User: The surface this binder covers combines hydrophobic helix faces with acidic loops on the 5'-3' exonuclease domain of Treponema pallidum DNA polymerase I.

Target: VMPTQLLDLFSLMGDSSDNVPGVRGIGPKTAAHLLHCFGTLDGIYRHTYSLKEALRTKIVCGKKDAFFSRSLIELRDDVPCVFSLEDS

Starting 71-residue minibinder: SEREFRKFLEKVLSELIAWYNSSLKEEKIVEKMKAKSKSSKKSALLAATLQAIRFRIRMAVKGIKIIKGLL

Predicted starting complex, target first:
């Protein structure tokens, strides 16, 4: 299972090589700082009024893209079969 | 603070490296299972599993490079 920090990092910054849109205008350093400060994507969106105006605008406008990106990554990371107890 | 941010990045990097290594081991196991499978249904399921594992490996490599670049 993908670490939550990595999942949310790519949900913000995106990954064009795997068609993950992310939030427009948010790069790796900014995404990492946001996660350091607020923990998770959910935490960031609960505290948007703590953000400077320019960053807040980008984050708020990109909310749908962030959570869509997260769901895309989660779907691709999901193992379609359980390694059933028969496989152990 | 900058020191705390670097500690955060180092923790994430450590978790990513562990996850990457675990995913490489899992990939080898599933590859062997698929090679030995005689059932078309089981083989298709293992192929889908392998696709998910290979996605994880790609993302881990990218994540490691990104975090190292921020340190």
């Amino acid at each position: 299972v993908m670490p939550t920090q990595l999942l949310d990092l790519f949900s913000l910054m995106g990954d064009s090589s795997d068609n993950v849109p992310g939030v427009r205008g948010i790069g790796p350093k900014t995404a990492a700082h946001l996660l350091h400060c607020f923990g998770t994507l959910d935490g960031i969106y609960r505290h948007t009024y703590s953000l400077k105006e320019a960053l807040r605008t980008k984050i708020v406008c990109g909310k749908k893209d962030a959570f869509f990106s997260r769901s895309l990554i989660e779907l691709r990371d999901d193992v379609p079969c359980v390694f059933s107890l028969e496989d152990s | 603070s900058e020191r705390e941010f670097r500690k955060f990045l180092e923790k994430v990097l450590s978790e990513l490296i562990a996850w990457y290594n675990s995913s490489l081991k899992e990939e080898k196991i599933v590859e062997k299972m698929k090679a030995k499978s005689k059932s078309s249904k089981k083989s298709a399921l293992l192929a889908a599993t392998l696709q998910a594992i290979r996605f994880r490996i790609r993302m881990a490599v990218k994540g490691i490079k990104i975090i190292k670049g921020l340190l």

How do they fit together?

Expert: The binder's first helix lies against target Gln5, Leu6 and His36. Its second crosses target Phe10 and offers positive charges to target Asp15, Asp18 and Asp77. Every structure and binding verdict here comes from computation, not measurement.

User: Is the binder mutation p.Met59Phe predicted to improve binding?

Expert: No, it is neither better nor worse, so the starting design remains the current lead. In the second helix, phenylalanine keeps methionine's contacts with target Met2 and Phe10 and adds Leu6 and Ile73. Binder Phe55 loses target Ile73, perhaps offsetting that gain.

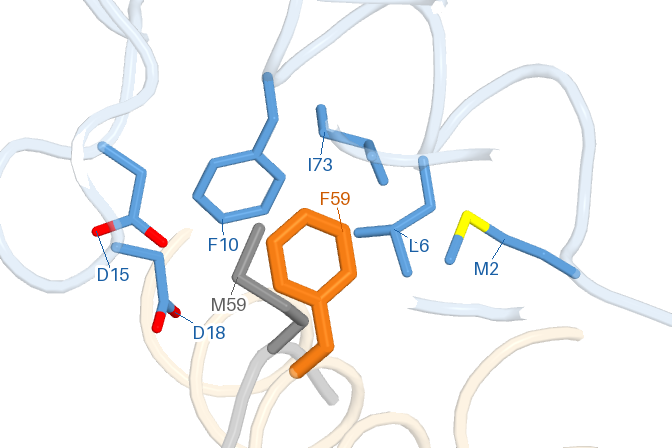
The p.Met59Phe site, old side chain gray and new orange, with target residues including Met2, Leu6, Phe10 and Ile73 in blue. Throughout, dashed lines are the polar contacts of just the one model drawn; only those that persist from model to model count as bonds in the text.

User: True or false: p.Ala48Val/p.Leu70Trp changes predicted binding very little.

Expert: False; it deteriorates. Binder position 48 still meets target Pro80, and Trp70, near the binder's end, adds target Ala32 to Pro28 and Lys29. However, binder Ile66 loses target Phe10, suggesting that added bulk unsettles the second helix.

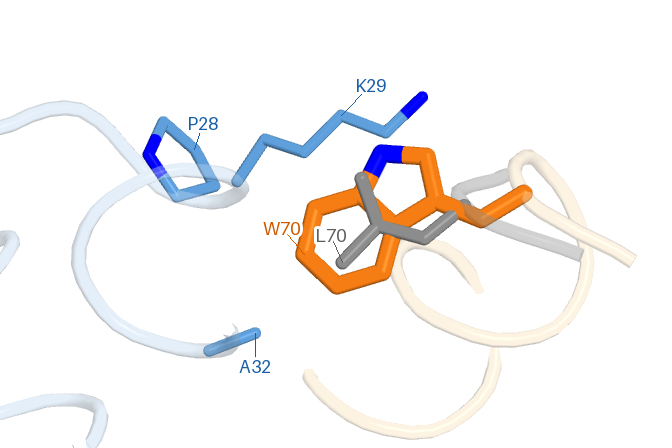
The p.Leu70Trp site with target Pro28, Lys29 and Ala32.

User: Is p.Phe8Asn/p.Ala48Ile expected to be affinity-enhancing, affinity-reducing or neutral?

Expert: Neutral. The first-helix phenylalanine rests against target Gln5, Leu35 and His36, a patch asparagine only grazes, and binder Ile48 leaves target Pro80. New contacts with target Glu86 and Ser88 may compensate.

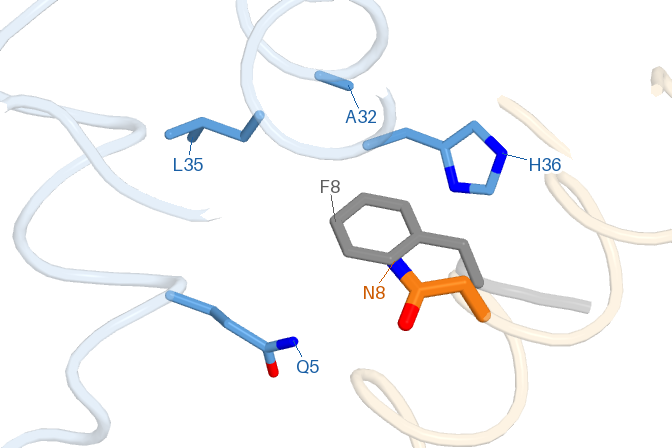
The p.Phe8Asn site with target Gln5, Ala32, Leu35 and His36.

User: What is the expected outcome of p.Phe5Val/p.Val12Tyr/p.Arg56Tyr?

Expert: Likely severely impaired. In the current lead, binder Phe5 covers target Ala32, His33 and His36, binder Val12 meets target Gln5, and binder Arg56 forms a salt bridge with target Asp77. The candidate cannot be placed reliably, so its contacts are unknown and no single mutation takes the blame.

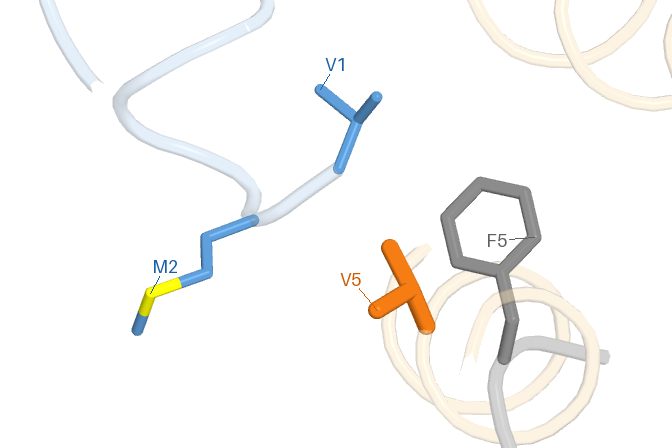
The p.Phe5Val site, old binder overlaid on the new pose, with target Val1 and Met2.

User: Better, worse or a tie for p.Ser1Asn/p.Phe55Lys/p.Lys62Asp?

Expert: Slightly worse, as modelled. Binder Lys62's salt bridges to target Asp15 and Asp18 give way to probable repulsion. Binder position 55 gives up its ring's fit against target Ile73, Arg76 and Asp77, and the binder shifts. Its first residue is peripheral either way.

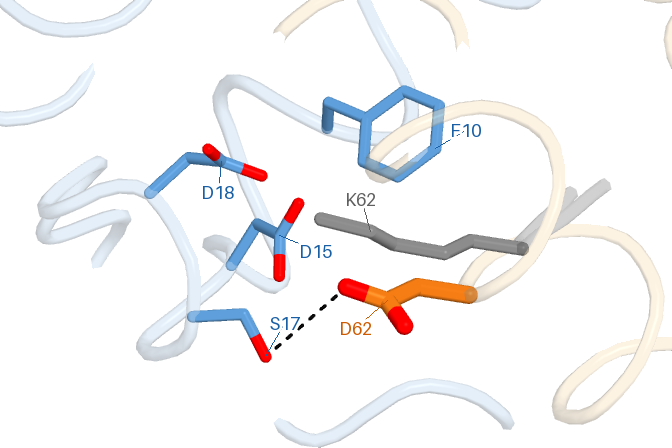
The p.Lys62Asp site with target Asp15, Ser17 and Asp18.

User: Does p.Glu15Gln/p.Glu26Gln/p.Ser39Asn improve predicted binding?

Expert: No, it stays level. Binder position 26 touches target Phe83 with or without its charge, while binder position 15 and loop position 39 remain largely uninvolved.

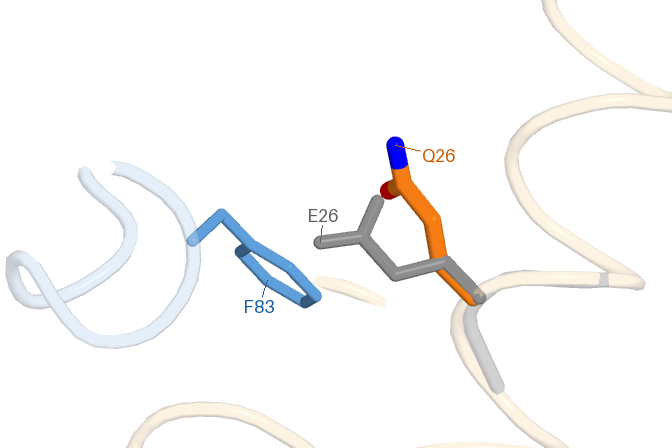
The p.Glu26Gln site with target Phe83.

User: True or false: p.Phe8Tyr/p.Trp19Tyr/p.Gly63Tyr leaves modelled binding much the same.

Expert: False; it worsens. Binder Tyr8 trades target Gln5 for Ala32, and binder Tyr19 hydrogen-bonds to target Asp77 instead of the Val1 backbone. Binder Tyr63 presses against target Phe10 and Met13 where glycine has no side chain, which may explain why the pose shifts.

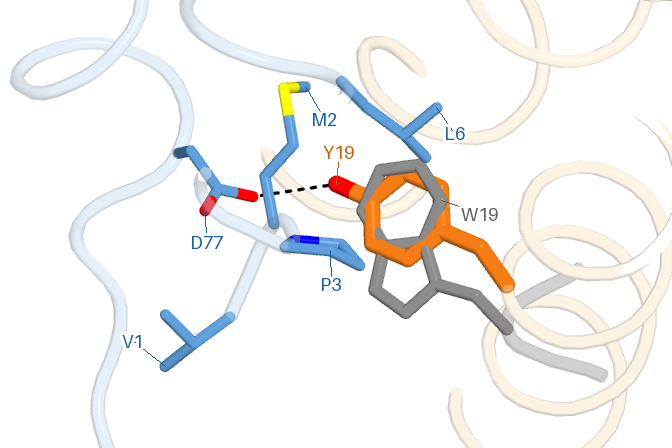
The p.Trp19Tyr site with target Val1, Pro3 and Asp77.

User: How would you classify the predicted effect of p.Thr49Trp on affinity?

Expert: Neutral. This second-helix position keeps target Val79 and also reaches Val82, but covering more of that loop brings no evident benefit.

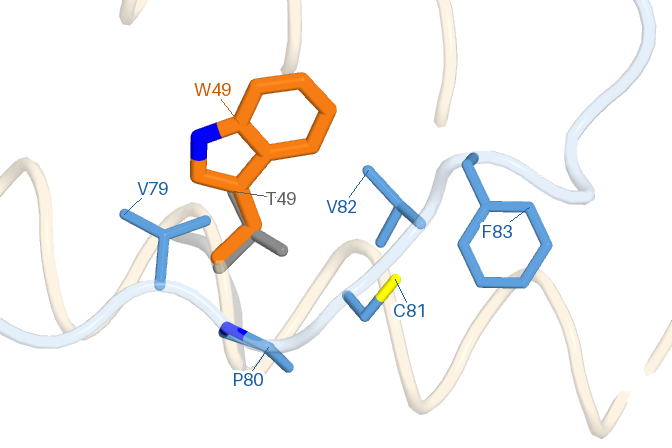
The p.Thr49Trp site with target Val79, Pro80 and Val82.

User: What should I expect from p.Phe8Trp?

Expert: Likely improved binding, and this candidate becomes the current lead. Tryptophan retains target Gln5, Leu35 and His36 and adds Ala32. The mutation acts alone, and its larger ring plausibly fills this patch between target helices more completely.

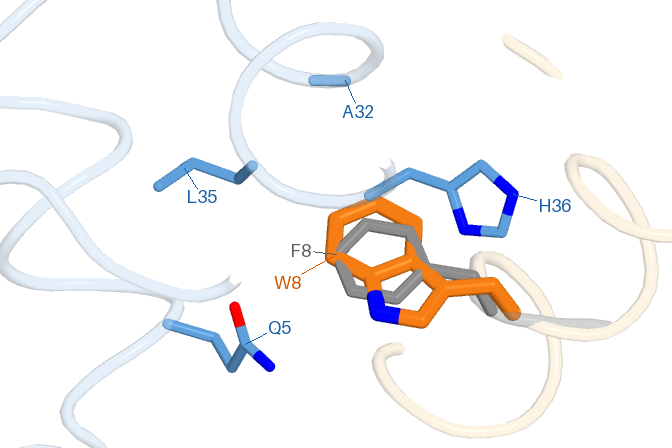
The p.Phe8Trp site with target Gln5, Ala32, Leu35 and His36.

User: Is p.Trp19Leu/p.Ile29Ala/p.Leu46Tyr better, worse or tied?

Expert: Slightly better in the prediction, so all three carry forward. Binder Leu19 keeps only target Pro3, giving up Val1, Met2 and Leu6. Binder Tyr46 exchanges contact with target Leu85 for a hydrogen bond to Glu86, possibly compensating. Binder position 29 has no stable contact before or after.

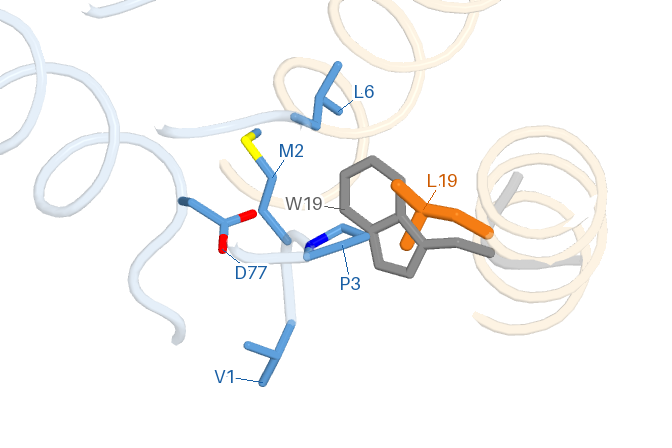
The p.Trp19Leu site with target Val1, Met2, Pro3 and Leu6.

User: Is p.Glu15Asp/p.Ser43Arg a predicted improvement?

Expert: No, nor a regression. Either acid at binder position 15 merely brushes target Gln5, and binder position 43 stays unengaged. A salt bridge appears between binder Lys41 and target Asp87 without apparent benefit.

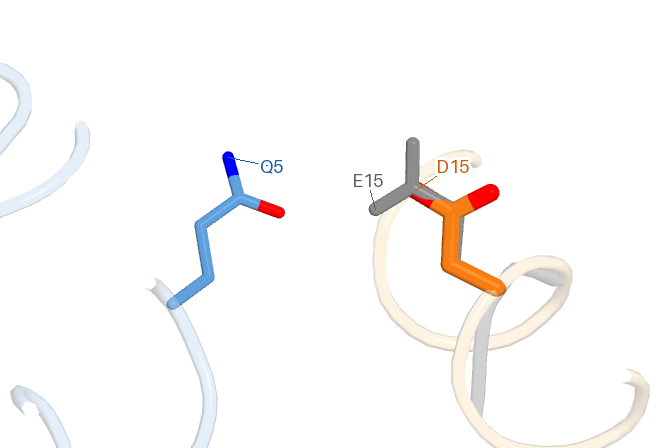
The p.Glu15Asp site with target Gln5.

User: True or false: p.Leu16Thr/p.Thr49Ala makes little difference to computed binding.

Expert: False; it improves, and both mutations join the current lead. Binder position 16 keeps target Leu6, while binder Ala49 meets target Pro80 instead of Val79, which binder Ile53 now covers. Smaller side chains may let the helices settle better, though neither mutation is tested alone.

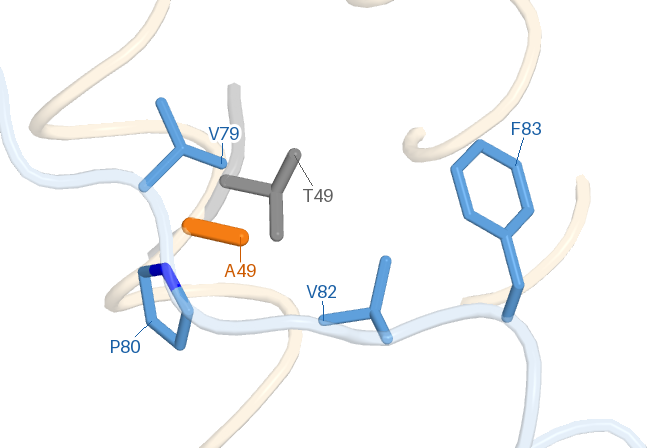
The p.Thr49Ala site with target Val79 and Pro80.

User: Does p.Glu15Val/p.Ala49Leu/p.Arg58Glu enhance, reduce or preserve predicted affinity?

Expert: It reduces it. Binder Arg58's salt bridge with target Asp18 disappears, and glutamate sits near target Asp15 and Asp18, making repulsion a plausible cause. Binder Val15 meets target Pro3 and binder Leu49 switches from target Pro80 to Val79, so they may also contribute.

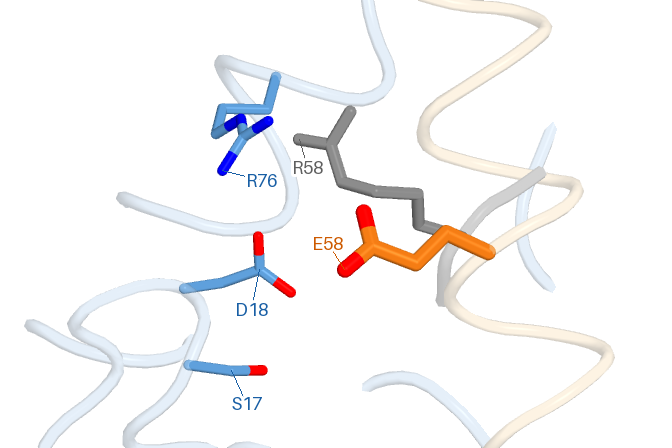
The p.Arg58Glu site with target Ser17, Asp18 and Arg76.

User: What is the outlook for p.Glu4Ala/p.Glu10Gln?

Expert: Likely comparable to the current lead. In the binder's first helix, position 4 only skims target His36 and position 10 has no lasting partner, before or after, so these charges seem dispensable.

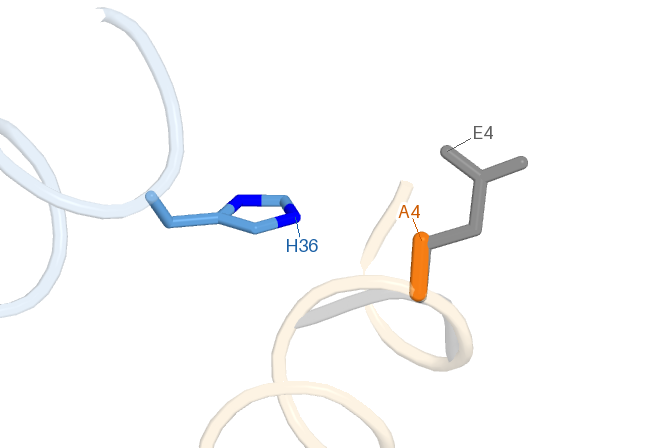
The p.Glu4Ala site with target His36.

User: Which tag fits p.Tyr46Lys/p.Ala48Ser/p.Ile67Phe: better, worse or tie?

Expert: A predicted tie. Binder position 46 largely releases target Val82 and Leu85, while binder Phe67 newly reaches target Leu6 and Leu9, perhaps an even hydrophobic trade. Binder position 48 stays marginal beside target Pro80.

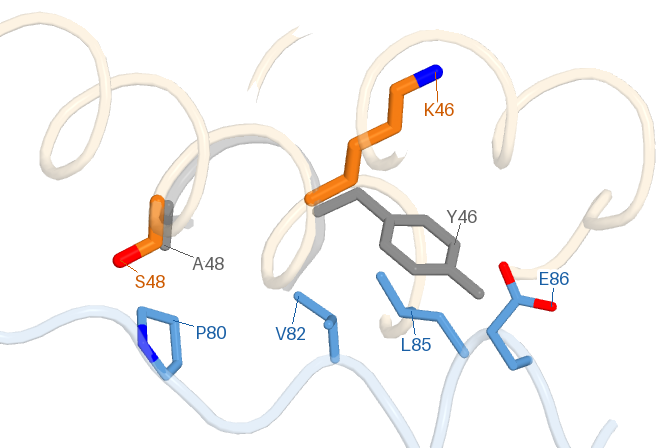
The p.Tyr46Lys/p.Ala48Ser sites with target Pro80, Val82 and Leu85.

User: Is p.Phe5Asn/p.Met59Ile/p.Gly63Phe expected to bind better?

Expert: No, it is a regression. Binder Asn5 keeps target His36 but loses Ala32 and His33, while binder Ile59 retains target Met2 and Phe10. Binder Phe63 spreads over target Leu6, Leu9, Phe10 and Met13, and binder Thr16 loses its contact. Either the missing ring or the added bulk could be responsible.

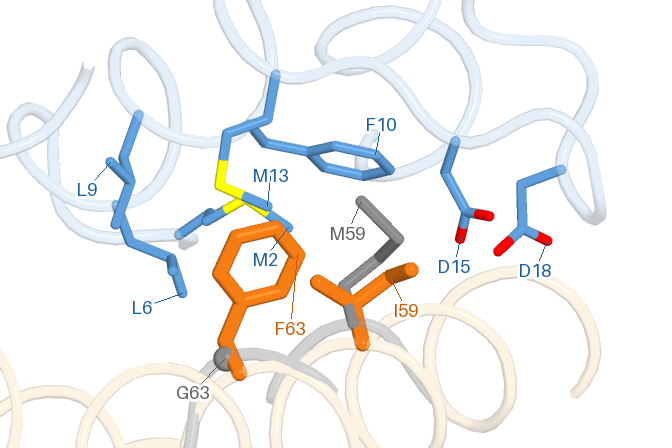
The p.Met59Ile/p.Gly63Phe sites with target Met2, Leu6, Phe10 and Met13.

User: True or false: p.Tyr46Leu/p.Ala49Ile hardly alters predicted binding.

Expert: True. Leucine gives up most of tyrosine's hold on target Val82 and Leu85, while isoleucine adds target Val79 to Pro80. The changes along this stretch may cancel.

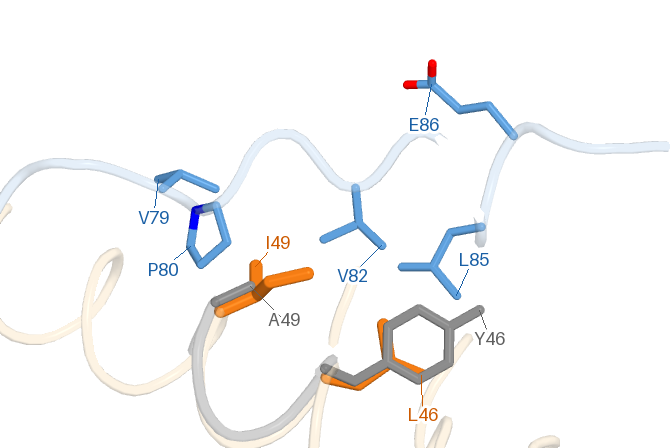
The p.Tyr46Leu/p.Ala49Ile sites with target Val79, Pro80, Val82 and Leu85.

User: How does p.Trp8Phe/p.Glu15Asp/p.Glu26Gln rate for modelled affinity?

Expert: Neutral. Binder position 8 loses target Ala32, binder Asp15 settles against target Pro3, and binder position 26 stays at the fringe. Tryptophan's earlier advantage may depend on context or be offset here.

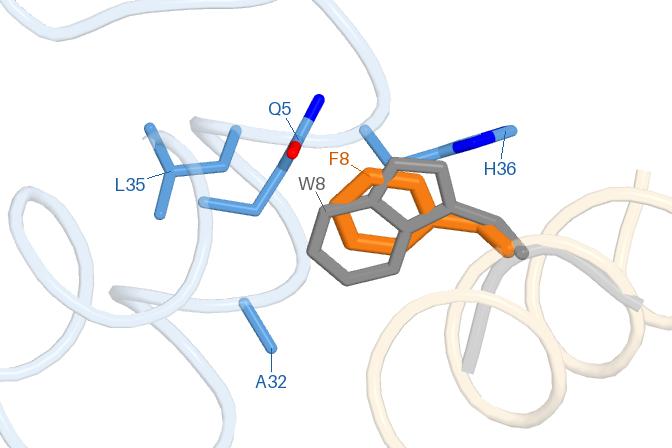
The p.Trp8Phe site with target Gln5, Ala32, Leu35 and His36.

User: What outcome is expected for p.Phe55Trp/p.Met59Trp/p.Lys62His?

Expert: Likely greatly impaired. Binder Trp55 hydrogen-bonds to target Asp18 but loses Ile73 and Asp77. Binder Trp59 extends to target Asp15 and Asp18, whose salt bridges with binder position 62 vanish, although histidine hydrogen-bonds to the former. Crowding these acids while removing their countercharge is probably costly.

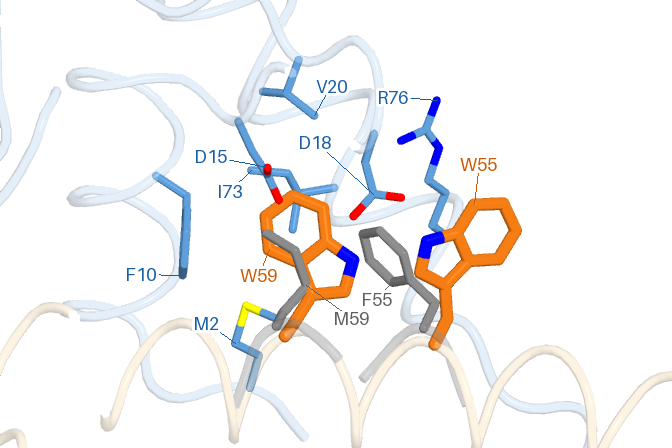
The p.Phe55Trp/p.Met59Trp sites with target Phe10, Asp15, Asp18, Ile73 and Arg76.

User: Which design comes out best, and what does this target want?

Expert: The best carries p.Phe8Trp/p.Leu16Thr/p.Trp19Leu/p.Ile29Ala/p.Leu46Tyr/p.Thr49Ala. It has a confidently modelled interface and is predicted to bind far better than the starting design.

Its sequence: SEREFRKWLEKVLSETIALYNSSLKEEKAVEKMKAKSKSSKKSALYAAALQAIRFRIRMAVKGIKIIKGLL

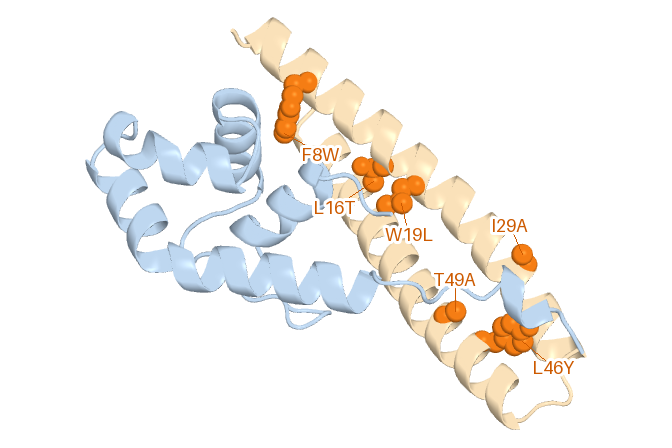
The whole final complex, target pale blue and binder pale orange, with side chains that differ from the start as orange spheres.

On the binder's first helix, the predictions favor aromatic Phe5 and Trp8 against target Ala32 and His36, though position 8 tolerates alternatives. On its second, they favor Phe55 against target Ile73, a moderately sized hydrophobic residue at 59 over target Met2 and Phe10, and positive Arg56, Arg58 and Lys62 facing target Asp77, Asp18 and Asp15. Compact binder Thr16 and Ala49 are favored as a pair, while binder position 46 accepts varied side chains.

They disfavor acids at binder positions 58 and 62, rings replacing binder Gly63, and paired tryptophans at 55 and 59, although each warning rests on combined mutations. Extra contact alone often brings no predicted gain, so add bulk only where it leaves the existing packing and salt bridges intact.